Scientist: The target is a thioredoxin domain-containing protein from Prevotellaceae. Its sequence: MMKKLIMGVLMLLGLTTNAMAEDLDSLYAQSLLKVGTQAPNFELPTPEGKKVQLSDFKGKYVLIDFWASWCPDCRRISPNVEAIAKEYQGKDLAVVAVSFDIDKEAWVKYINRNGAPINEVHVSELKKMKESAVAKAFGVQWIPSLYLLDKDGKVLLATVEVSKVEAMVKTLMK

The starting design is an 82-residue minibinder: QSEESLRRMRRALRRLIARLLARGDPRSLMIIRQIASIYEESGGEDFESMADFLRRVYQFLANMTDDDEDEEEIEELFNAVQ

Modelled complex:
């Protein structure tokens, strides 16, 4: 009964196809920083307490993944982000994942679910998205939200669609 | 007791979905899609699976919204999993 309700609602709304994915930025990315904007700096701890600044990555392209382990869409695209990080290991691409988890154990359990992360830097304020100064600075009102920065820290892409990141990284890293 | 709790959980979920559909705005429709994703991850309609599903929906909503109307829906869902 519950399965029929949920699937029936999805069918009525047309939410089971790629058509939704193509329109998502027009609906959910309008508050994100514009292309060409200098990304604000941040300093956030890793799970081990090491402080990491976004400015530490100047000289490389940077993929910033704003996510949380409690976010279903974030979990769905985690393999895509992880694949990018692994594919470009040792290249001029840094992958920085900023989590809005408030439960450190849930956060750490998820990032290690398949063994230690490969070529990903994980940081968090351990605050809800709407209470996060970093979320406010980057205009993040929906997750996942993804930024791709050039080597000077300027926004090349701001999107809620991982497929756009995949396409651009492929072009940049030829 | 488990069956009564399960009925309360199902009723809370139906009310939530109905309110989101009535709003019909893009944010509300995407929330419904995320609820469907959480449902697919929960693996069943027995009491423990439904309780886990609703706790995850509650967690998702509590982190994503500060709208007063959404807060009522969050409280209904929280009370249903008590």
């Amino acid at each position: 009964m519950m399965k029929k309700l949920i699937m029936g609602v999805l069918m009525l709304l047309g939410l089971t196809t790629n058509a939704m994915a193509e329109d998502l930025d027009s609906l959910y990315a309008q508050s994100l920083l514009k292309v060409g904007t200098q990304a604000p700096n941040f300093e956030l701890p890793t799970p081990e307490g090491k402080k990491v600044q976004l400015s530490d990555f100047k000289g490389k392209y940077v993929l910033i993944d704003f996510w949380a382990s409690w976010c279903p869409d974030c979990r769905r695209i985690s393999p895509n982000v992880e694949a990018i990080a692994k594919e470009y290991q040792g290249k001029d691409l840094a992958v920085v994942a900023v989590s809005f988890d408030i439960d450190k154990e849930a956060w750490v359990k998820y990032i290690n679910r398949n063994g230690a992360p490969i070529n990903e830097v994980h940081v968090s304020e351990l605050k809800k998205m709407k209470e996060s100064a970093v979320a406010k600075a980057f205009g993040v009102q929906w997750i996942p939200s993804l930024y791709l920065l050039d080597k000077d820290g300027k926004v090349l892409l701001a999107t809620v669609e991982v497929s756009k990141v995949e396409a651009m990284v492929k072009t940049l890293m030829k | 007791q488990s069956e009564e709790s399960l009925r309360r959980m199902r009723r809370a979920l139906r009310r939530l979905i109905a309110r989101l559909l009535a709003r019909g705005d893009p944010r509300s429709l995407m929330i419904i899609r995320q609820i469907a994703s959480i449902y697919e991850e929960s693996g069943g309609e027995d009491f423990e699976s439904m309780a886990d599903f609703l706790r995850r929906v509650y967690q998702f909503l509590a982190n994503m919204t500060d709208d007063d109307e959404d807060e009522e829906e969050i409280e209904e869902l929280f009370n249903a999993v008590q």

What is the site like?

Colleague: It spans the target's hydrophobic N-terminal helix and a patch around W70, P72, D73 and W142. Every structure and binding effect here is computed, not measured.

Scientist: What does Q34N do in the binder's second helix?

Colleague: Q34 rests against target P72 and D73, hydrogen-bonding to the D73 backbone. Predicted affinity increases, making this mutant the working design. Asparagine keeps those contacts and adds a hydrogen bond to D73, probably because its shorter reach positions the amide better.

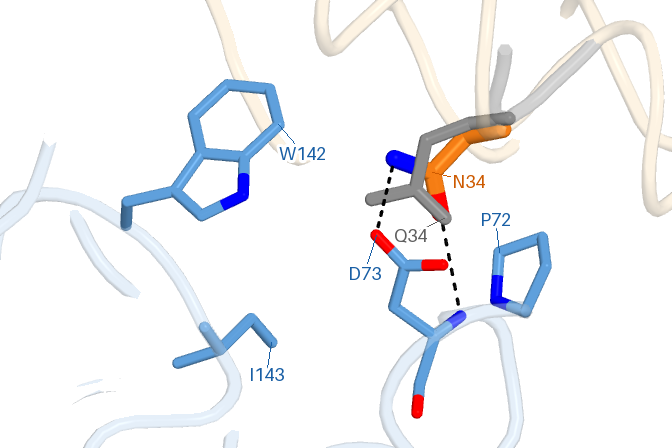
Q34N, with the old side chain gray, the new one orange, and target P72, D73, W142 and I143 blue. Only one of the repeated predictions is pictured each time, with dashes for its possible hydrogen bonds; the text follows the consensus of the predictions, so the two can differ.

Scientist: And N34R, replacing that partner of target D73?

Colleague: Computed binding goes down sharply, so N34 stays. No reliable bound arrangement emerges; arginine may be too long for this spot, despite its complementary charge.

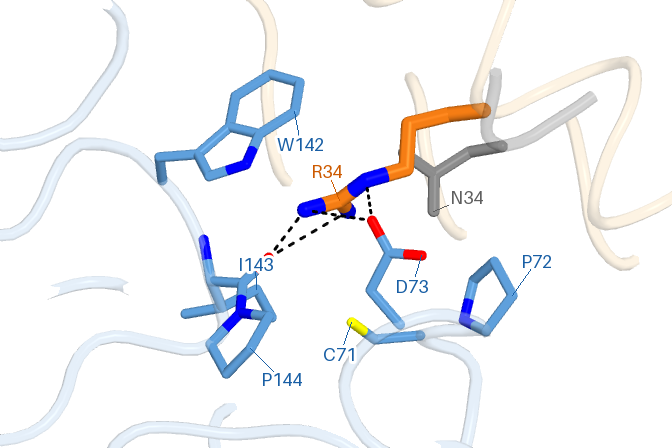
N34R beside target P72, D73 and W142.

Scientist: What about L21A, in the first helix?

Colleague: L21 grazes target V9 and L12. The mutation is predicted to be neutral and is not kept. Alanine makes no lasting contact, suggesting that leucine contributes little here.

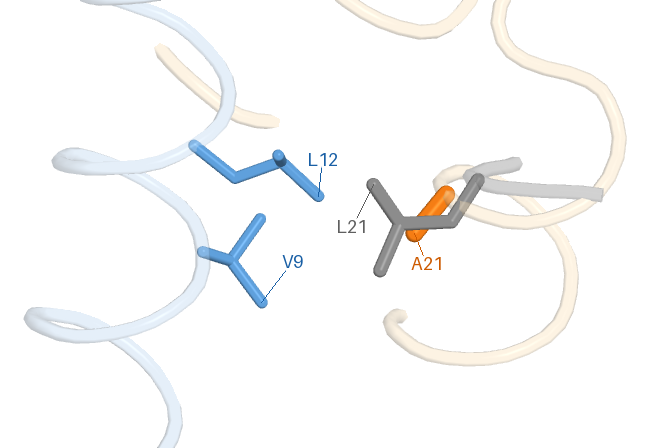
L21A with target V9 and L12.

Scientist: S37A, in the second helix?

Colleague: S37 just reaches target P72. Predicted affinity is essentially unchanged, and serine stays. Alanine makes the same light contact, so the hydroxyl seems dispensable in this design.

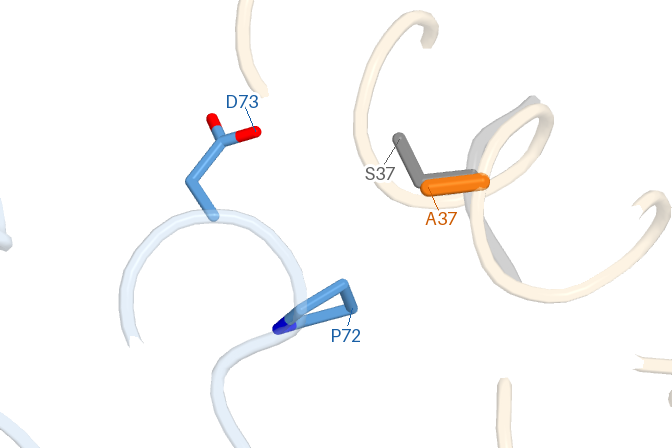
S37A near target P72 and D73.

Scientist: How does M64S fare in the third helix?

Colleague: M64 lies against target W70, M129 and W142. The mutation is expected to reduce affinity and is dropped. Serine reaches only W70, probably leaving hydrophobic surface uncovered.

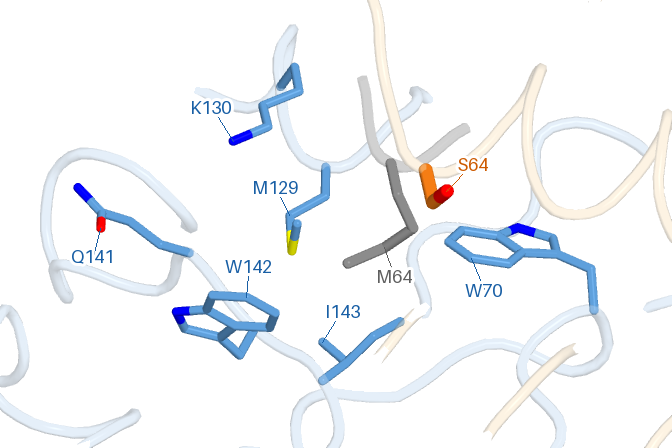
M64S among target W70, M129 and W142.

Scientist: And I32T, in the second helix?

Colleague: I32 touches target V9 and L13. Computed binding holds steady, so isoleucine remains. Threonine loses V9, while binder Y39 picks up target M2, perhaps compensating.

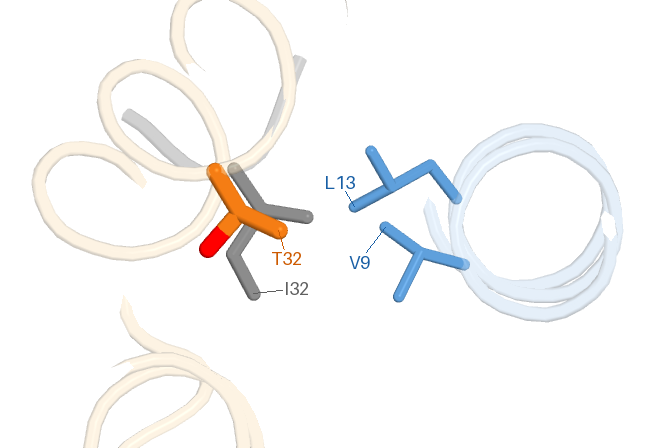
I32T with target V9 and L13.

Scientist: What if R10E, L29I and I32L come together?

Colleague: R10, in the first helix, meets target M2; L29 meets target L13, and I32 both V9 and L13. The combination is predicted to be neutral and is set aside. E10 touches target M1 and M2, I29 only brushes L13 and Y28, and L32 keeps the same partners. Small gains and losses may cancel.

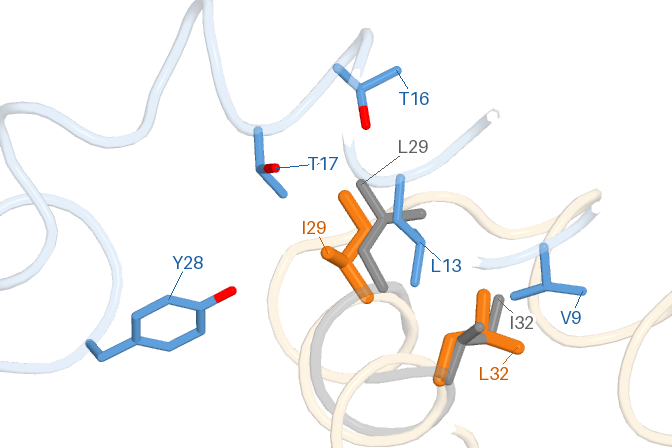
I32L and L29I near target V9, L13 and Y28.

Scientist: I38L, in the second helix?

Colleague: I38 sits against target P72. Computed binding goes up, and L38 joins the working design. Leucine also contacts P72, and its different branching may fit the ring better. A possible repulsion between binder R27 and target K130 disappears too, though it also does in neutral mutants.

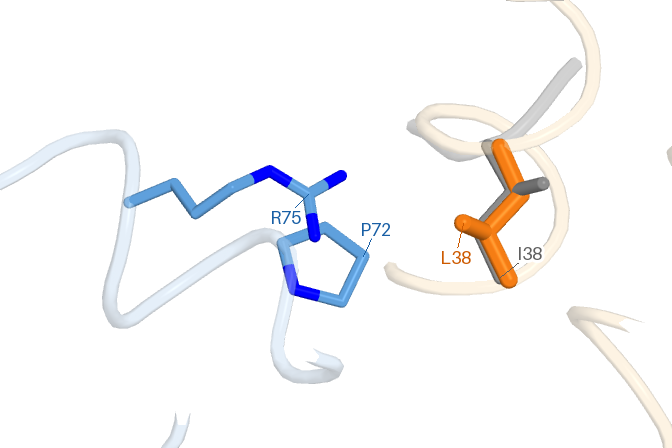
I38L beside target P72 and R75.

Scientist: What about P26E with I32M, in that same helix?

Colleague: P26 contacts target L27 and Y28, while I32 now only skims V9 and L13. Predicted affinity decreases, so neither is kept. E26 retains a backbone hydrogen bond to target Y28 but no longer nestles against it; M32 meets V9 and L13 more fully. Losing proline's fit may be the cost, but the mutations are not separated.

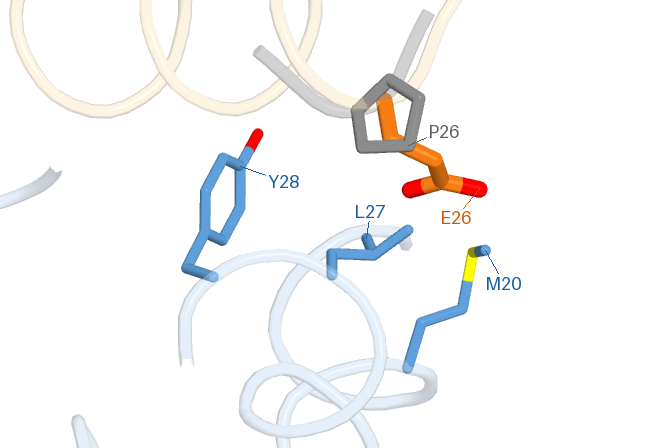
P26E with target M20, L27 and Y28.

Scientist: And M30R with F60Y?

Colleague: M30, in the second helix, touches target Y28 and W142; F60, in the third, covers target W70, C71 and P72. The pair is expected to enhance affinity, and both enter the working design. Each keeps its partners, and R30 adds a salt bridge to target D73, albeit near the positive R76. Binder N63 also gains a hydrogen bond to the target's M129 backbone. These bonds plausibly help, but neither mutation can be credited alone.

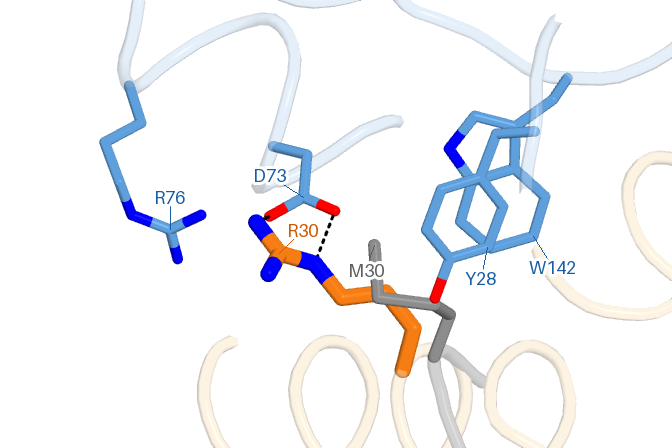
M30R among target Y28, D73, R76 and W142.

Scientist: Q59I, in the third helix?

Colleague: Q59 leans on target W70. Predicted affinity hardly moves, and glutamine stays. Isoleucine also touches W70, so the amide appears unnecessary.

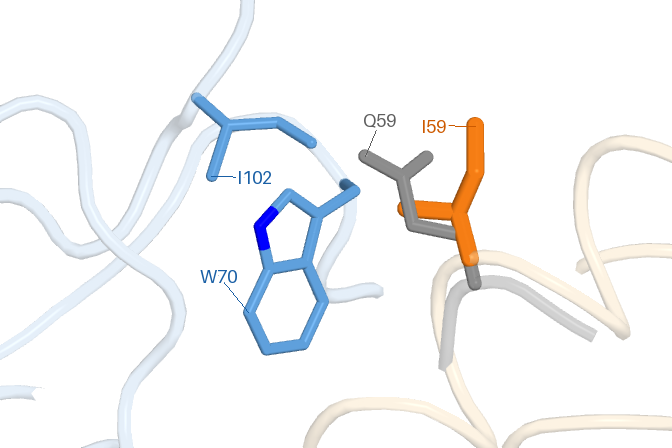
Q59I near target W70 and I102.

Scientist: What does L21Q do?

Colleague: L21 currently contacts target V9. Computed binding stays level, and leucine is retained. Glutamine lightly touches V9 and L12, again suggesting a tolerant position.

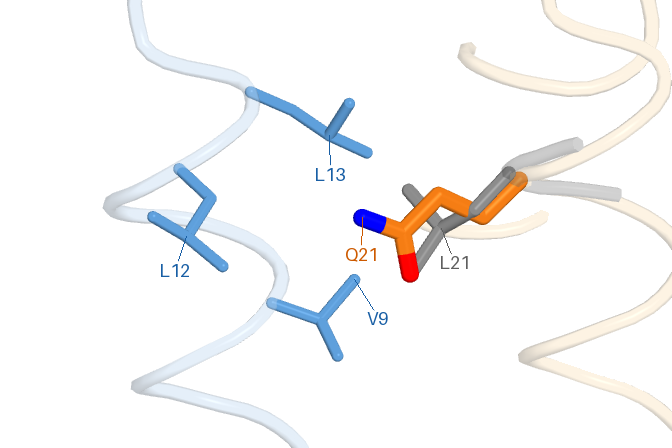
L21Q with target V9, L12 and L13.

Scientist: And Q59W, where glutamine meets target W70?

Colleague: That is predicted to be strongly deleterious and is discarded. Tryptophan contacts target I102 and K128 instead of W70, and binder N34 loses its close fit against target D73. Since isoleucine is tolerated, the ring's bulk probably disturbs the interface.

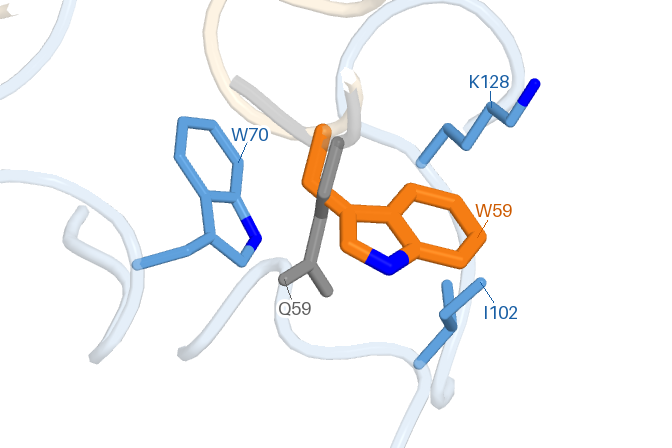
Q59W among target W70, I102 and K128.

Scientist: How about Q59I with nearby A62D?

Colleague: Q59 touches target W70, and A62's backbone hydrogen-bonds to target K130. Predicted affinity is about the same, so neither is adopted. Both contacts persist, and D62 forms a salt bridge with target K128. The cost of shedding water from those charges may offset their attraction.

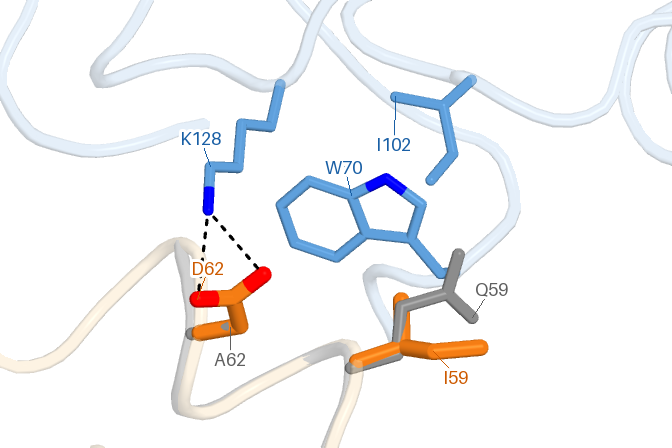
A62D and Q59I beside target W70, I102 and K128.

Scientist: E41Y together with D66V?

Colleague: E41, in the second helix, forms a salt bridge with target R75; D66, in a loop, grazes target K130. Predicted affinity decreases steeply, and both are dropped. Y41 lies against target P72 and R75 without the charge pairing, V66 has no stable contact, and binder R27 and T65 lose hydrogen bonds to the target. The missing salt bridge is a likely cause, though either mutation could contribute.

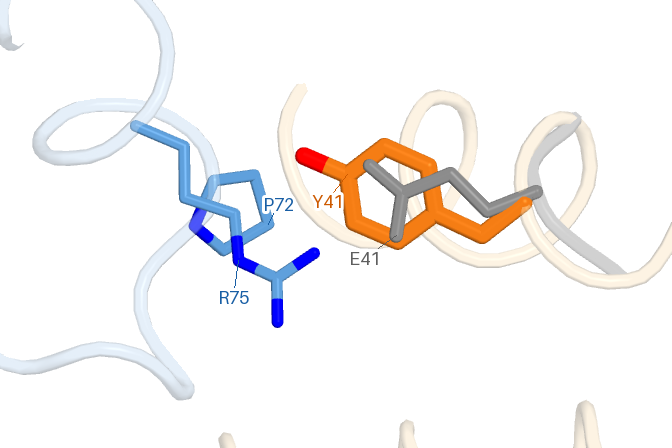
E41Y with target P72 and R75.

Scientist: What happens with M64V?

Colleague: M64 now spans target W70, W142 and I143. Computed binding goes down greatly, so methionine stays. Valine keeps only W70, and binder R27 and N63 lose hydrogen bonds to the target backbone. Taken with serine, this suggests that the position needs reach, and hydrophobicity alone is insufficient.

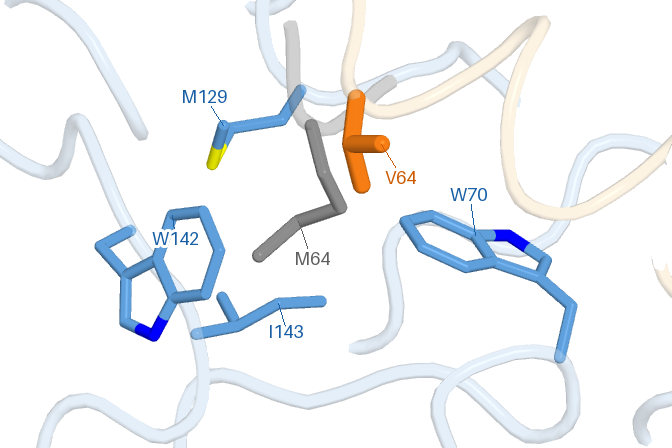
M64V among target W70, W142 and I143.

Scientist: And R10Q, R33H and L61I together?

Colleague: R10 touches target M2, second-helix R33 touches target T17, and third-helix L61 skims target K130. The set is predicted to be beneficial and enters the working design. H33 settles against target L13, while Q10 and I61 only brush M2 and K130. Binder L21, I32 and M50 gain contacts along the target's N-terminal helix, so that helix may be seated better. Which mutation matters is unresolved.

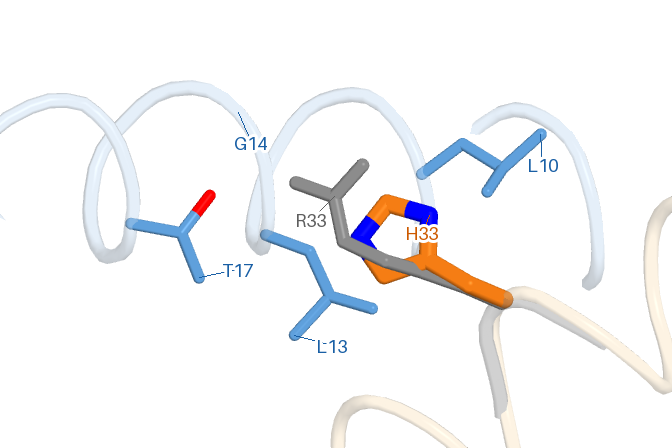
R33H near target L10, L13 and T17.

Scientist: What about A22R, Q59I and A62D?

Colleague: A22, in the first helix, has no persistent target contact; Q59 meets target W70, and A62's backbone bonds to target K130. Computed binding is little changed, and none is kept. R22 finds no steady partner, I59 retains W70, and D62 again adds a salt bridge to target K128 that seems to bring little.

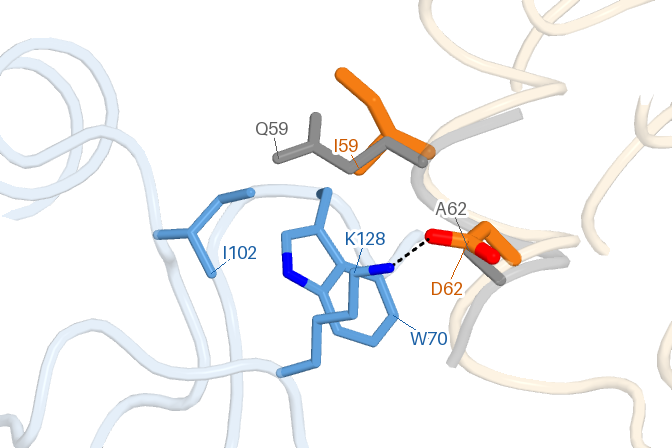
A62D and Q59I with target W70, I102 and K128.

Scientist: Which design is best overall?

Colleague: The one carrying R10Q, M30R, R33H, Q34N, I38L, F60Y and L61I, with a confidently modelled interface and predicted affinity far above the start: QSEESLRRMQRALRRLIARLLARGDPRSLRIIHNIASLYEESGGEDFESMADFLRRVYQYIANMTDDDEDEEEIEELFNAVQ

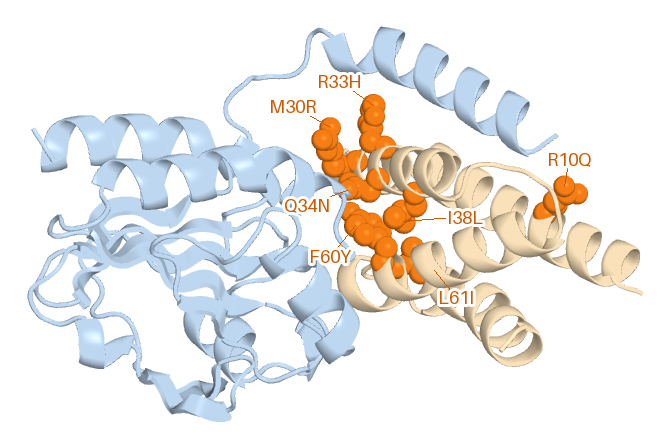
The whole final complex, with the target pale blue, the binder pale orange and side chains that differ from the start as orange spheres.

Scientist: So what does this target want from a binder?

Colleague: The predictions favor a close fit around target P72 and D73, with a short amide at binder position 34 and leucine at 38. They also favor a long, flexible hydrophobic side chain at 64, spanning target W70 and W142. Binder P26, R30, H33, E41 and Y60 belong to the favored arrangement, with R30 and E41 pairing with target D73 and R75, though their support comes from combined mutations. Mostly nonpolar side chains cover the target's N-terminal helix, where binder positions 21 and 32 tolerate some variation.

The predictions argue against arginine at 34, tryptophan at 59 and short side chains at 64. An added salt bridge, like the one from binder position 62, does not necessarily raise predicted affinity.